# Designing a nanobody against chorismate mutase

The target is bacterial chorismate mutase: MPTTRAIRGATTVPHDDPHQIAVAVTELVEELTEANALAPHEIVSAIFTVTTDLTSAFPAVAARAAGWEQVPLLCTTEIPVPDGMPRCIRVLLHVERAWGDRRPVPAYLRGAGALRPDLALAPSRPRESPAPAVRRSRPAA

The starting nanobody, numbered sequentially along its chain, is: QLQLVESGGGLVQAGGSMRLSCAASRNIGNYLMGWHRQAPGKQRELVAKIYFDVTRLADSVKGRFTISRDNTKNTVYLQMNSLKVEDTAVYYCAAWRERPGDSYWGQGTQVTVSS

Every structure and every effect on binding here comes from a model's prediction of the interface, and none is measured.

## CDR3 beside target F58

What does the swap E98Y do in the binder's CDR3 loop?

Result: E98Y is computed to be favorable, and this design becomes the template, the running best on which further swaps are made. The glutamate lies against target F58 and forms a salt bridge with target R64. Tyrosine gives up the bridge and, in a shifted pose, rests on target F58, A60, L74 and C75, with a hydrogen bond to the C75 backbone. This broader, largely nonpolar contact probably outweighs the lost charge pair.

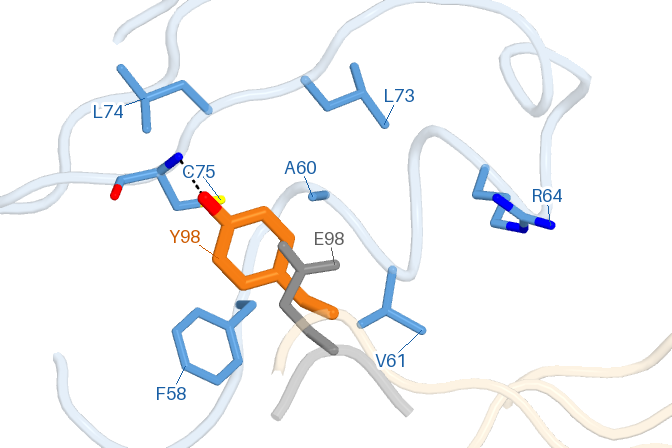
E98Y, with the old side chain gray, the new one orange, and target residues including F58, R64, L74 and C75 blue. These views use one predicted model apiece and draw its polar contacts as dashes; only those that persist from model to model count as bonds in the text.

Next door, how does R99G fare?

Result: R99G is predicted to be tolerated, with no clear change, so the template keeps R99. Glycine loses the arginine's contact with target F58, but binder R97 takes up that ring, binder W96 reaches target A60, and binder N30 hydrogen-bonds to the backbone of target S56. These gains may offset the loss.

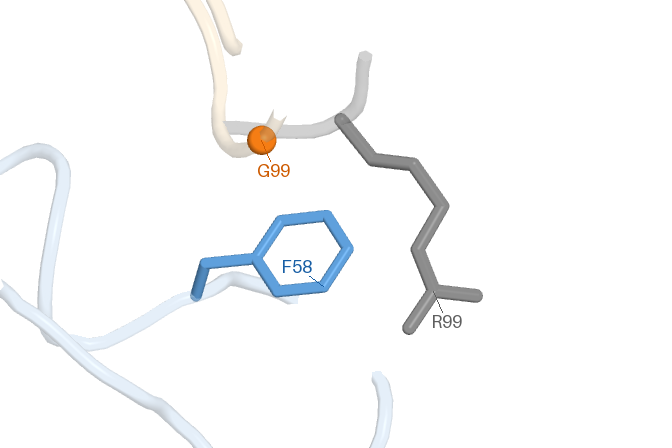
R99G beside target F58.

## CDR2 and CDR3 around the target's A60–A66 helix

What happens when Y51F removes a hydroxyl from CDR2?

Result: Y51F is far inferior by the score. Binder Y51 sits against target A22, V61, A62 and A65, spanning two helices, whereas with phenylalanine the binder cannot be placed reliably. The hydroxyl appears to matter, but it has no modelled hydrogen bond to the target, so the contacts do not say why.

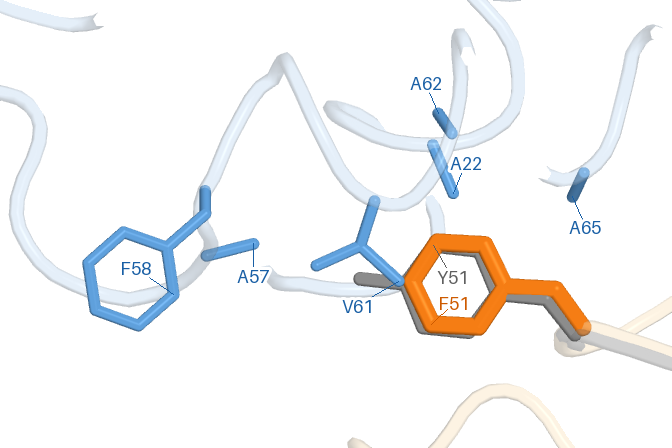
Y51F among target A22, V61, A62 and A65.

And if Y51G removes that side chain altogether?

Result: Y51G is predicted to be severely damaging, and no convincing complex emerges. Glycine has nothing to lay against the target's alanines and V61. Like phenylalanine, it also lacks the hydroxyl, so lost bulk is probably only part of the cost.

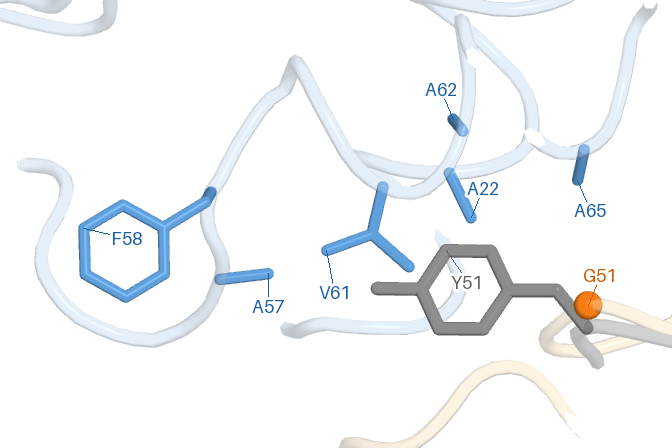
Y51G laid onto the template's pose, near target A22, V61, A62 and A65.

What follows from K49M, which puts an uncharged chain of similar length in CDR2?

Result: K49M is computed to be strongly unfavorable, leaving the binder's position uncertain. The lysine touches target A65, hydrogen-bonds to the backbone of target R64 and forms a salt bridge with target E69. Methionine could supply the packing but neither polar link, which suggests that the charged tip is what counts.

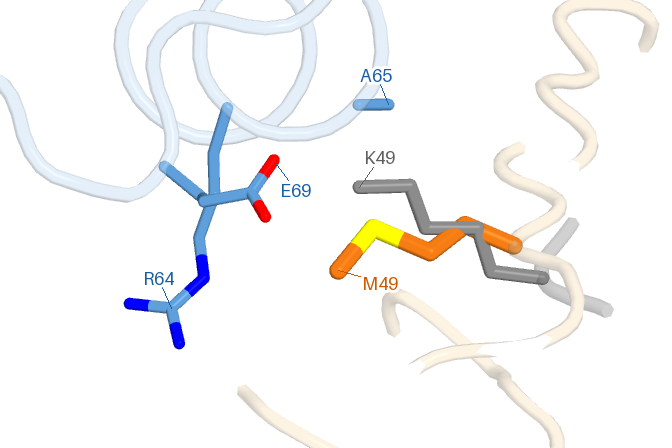
K49M with target R64, A65 and E69.

Back in CDR3, what is the effect of Y98K?

Result: By the score, Y98K is far inferior to the template, and it yields no dependable pose. A flexible, charged lysine is probably a poor substitute for a ring against target F58, A60, L74 and C75. It may also be repelled by nearby target R64.

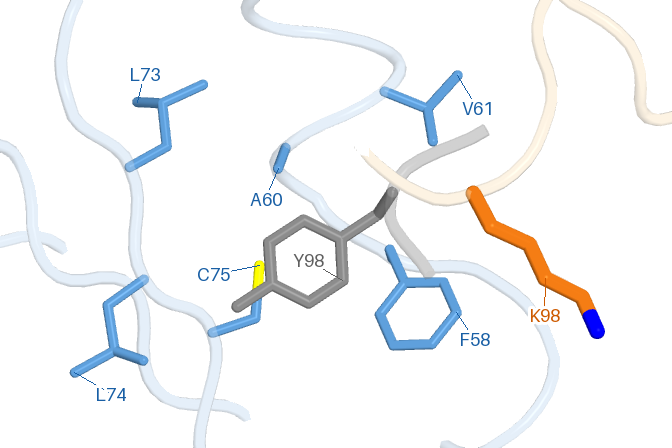
Y98K near target F58, A60, L74 and C75.

## The CDR2 face, from target H19 to E69

How does D53I, trading an acid for a nonpolar branch, compare with the template?

Result: D53I is computed to be unfavorable. The aspartate hydrogen-bonds to target H19, while isoleucine only grazes target H19 and V23. Binder R99 also loses its contact with target F58. A specific polar bond seems worth more here than a nonpolar group that finds little to rest on.

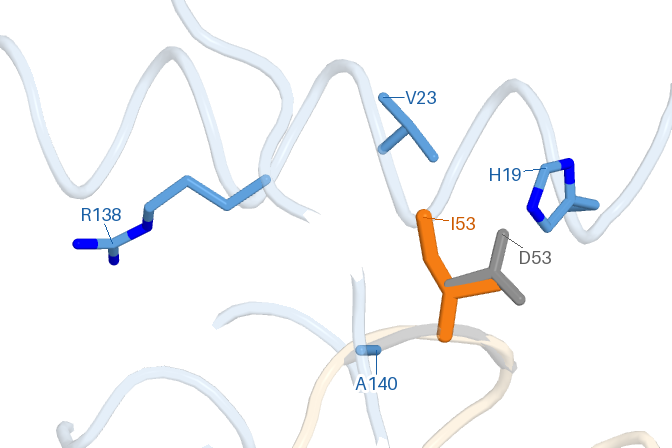
D53I near target H19 and V23.

What about a compact nonpolar residue between the target's helices, with Y51V?

Result: Y51V is predicted to be highly damaging, with no trustworthy placement of the binder. Valine matches the nonpolar character of target A22, V61, A62 and A65, but it has neither tyrosine's reach nor its hydroxyl. Being hydrophobic is apparently not enough.

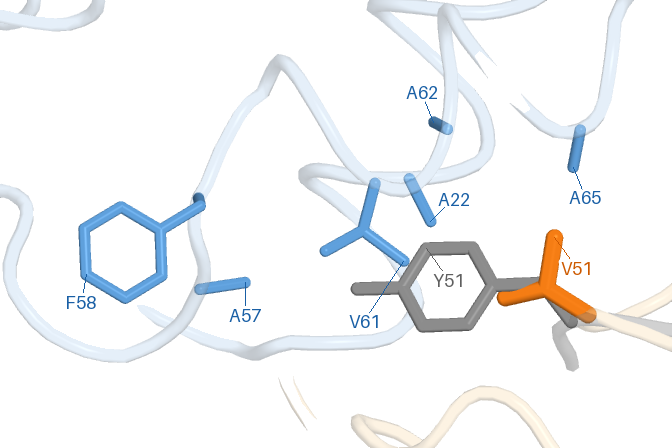
Y51V facing target A22, V61, A62 and A65.

How does a larger ring, Y51W, behave in the same place?

Result: Y51W is also far inferior by the score, and its arrangement on the target is unresolved. Tryptophan offers ample surface, but its shape and polar group differ from tyrosine's. Taken together, the swaps here suggest a need for tyrosine's particular pairing of ring and hydroxyl.

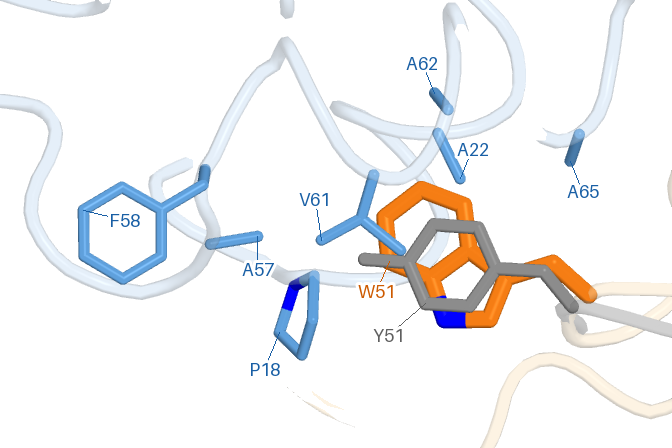
Y51W with target P18, A22, V61, A62 and A65.

What does shortening a CDR2 arginine with R56V do?

Result: R56V is computed to be strongly unfavorable. In the template, binder R56 only brushes target A65 and E69, and valine keeps just a faint touch on A65. The pose shifts, and binder R99 comes off target F58. Such light contacts do not explain so large an effect, although a positive charge near target E69 may help orient the binder.

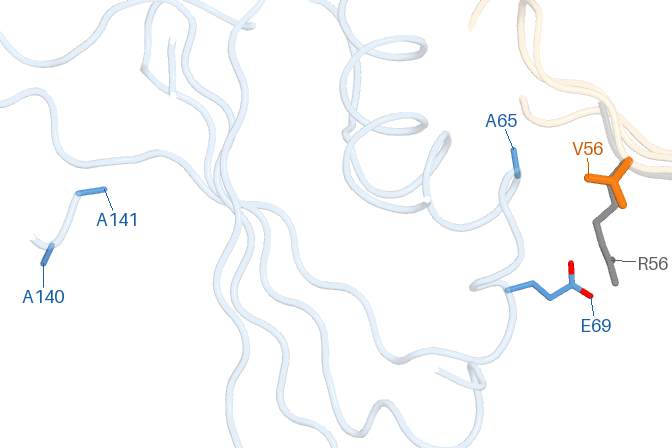
R56V near target A65 and E69.

## Along the CDR3 loop

Where does Y98N, with its small neutral amide, stand?

Result: Y98N is inferior by the score. Asparagine barely reaches target F58 and loses tyrosine's contacts with target A60, L74 and C75. As the pose shifts, binder N30 gains a hydrogen bond to the backbone of target S56, while binder R99 leaves target F58. The amide is probably too short to reach the target strand carrying L74 and C75.

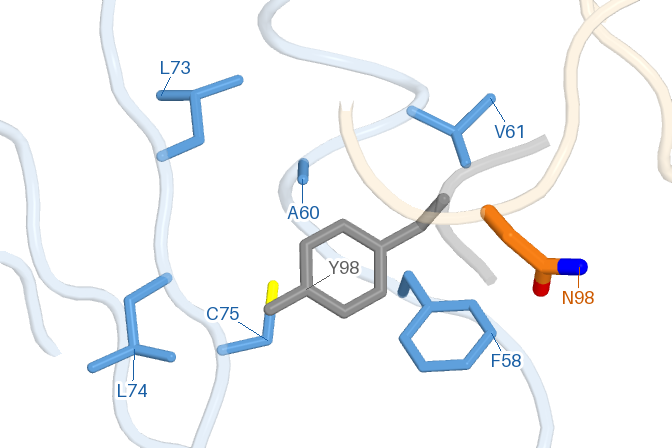
Y98N with target F58, A60, L74 and C75.

Farther along the loop, what comes of S103N?

Result: S103N is predicted to be advantageous and joins E98Y in the template. Neither serine nor asparagine holds a lasting contact with the target, although binder R97 now settles against target F58. An indirect effect on loop shape is possible, but the contacts alone do not establish the cause.

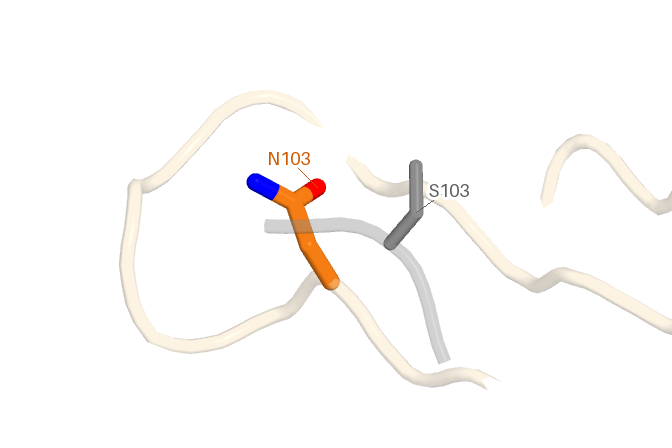
S103N, with no target residue close enough to be drawn.

## The target's P18–T26 helix and L73–C75 strand

What happens when V54F places a ring in CDR2?

Result: V54F is superior by the score and is carried into the template. Valine touches target T26 and A65, whereas phenylalanine leaves A65 and lies along target A22, V23 and T26. The broad ring plausibly covers the nonpolar surface of these neighboring helical turns more fully.

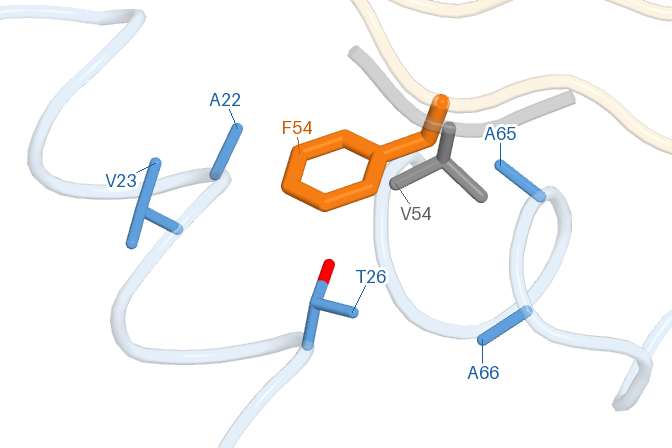
V54F with target A22, V23, T26 and A65.

Nearby, how does exchanging a ring for a branched chain with F52L turn out?

Result: F52L is predicted to be severely damaging. Phenylalanine covers target P18, H19 and A22, while leucine keeps only P18 and H19. Binder K49 gains a hydrogen bond to the backbone of target A65, but binder F54 loses target T26 and binder R99 loses target F58. The flat ring may therefore help seat the wider interface.

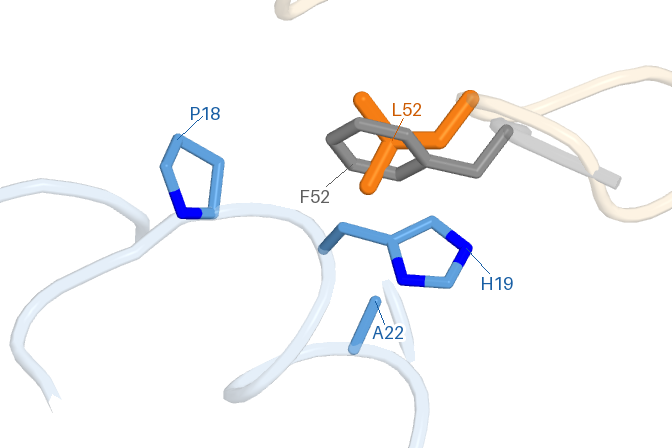
F52L against target P18, H19 and A22.

What does Y98G, which leaves only backbone at that CDR3 position, do to this template?

Result: Y98G is computed to be unfavorable. Glycine merely skims target F58 and V61, and both the packing on the strand and the hydrogen bond to target C75 disappear. The pose shifts, and binder R97 parts from target F58. As with asparagine, lost reach is the likely cost.

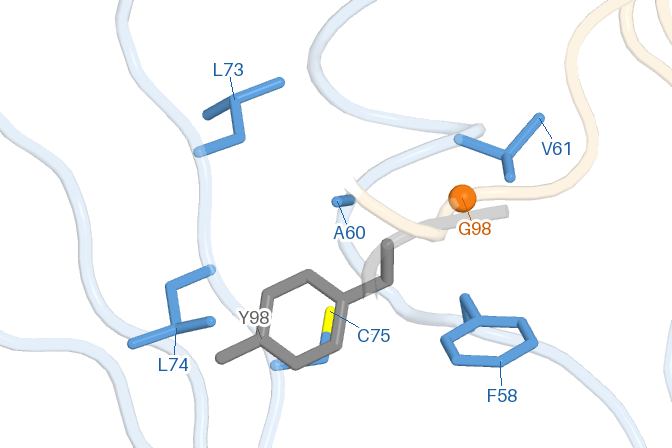
Y98G near target F58, V61, L74 and C75.

## The whole interface

The best design carries E98Y, S103N and V54F. It is far superior to the start by the score, and its interface is predicted with confidence.

Its sequence is: QLQLVESGGGLVQAGGSMRLSCAASRNIGNYLMGWHRQAPGKQRELVAKIYFDFTRLADSVKGRFTISRDNTKNTVYLQMNSLKVEDTAVYYCAAWRYRPGDNYWGQGTQVTVSS

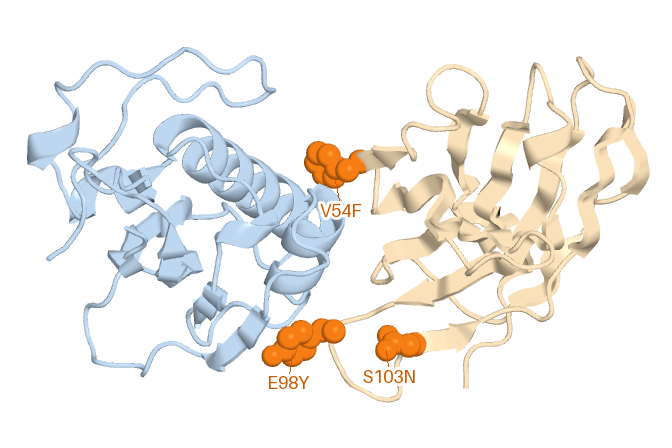
The final complex, with the target pale blue, the binder pale orange, and the side chains changed by V54F, E98Y and S103N as orange spheres.

The predictions favor a binder that lays aromatic side chains over this target's nonpolar patches. In CDR2, Y51 spans two target helices, while F52 and F54 cover the target's P18–T26 helix. In CDR3, Y98 reaches from target F58 to the backbone of target C75. Binder W96 rests on target V61 and R64, though no swap tests it.

Around these rings, the predictions favor binder K49 for its links to target E69 and the R64 backbone, binder D53 for its hydrogen bond to target H19, and arginine at binder position 56, which in the best design bonds to the backbone of target A66. Asparagine is preferred to serine at binder position 103 without steady contact, and position 99 tolerates glycine in the one design that tries it.

The swaps to avoid, by these predictions, are nonpolar replacements for binder K49, D53 or R56, leucine at 52, a small or charged residue at 98, and any of the tested substitutes for Y51, even one as close as phenylalanine.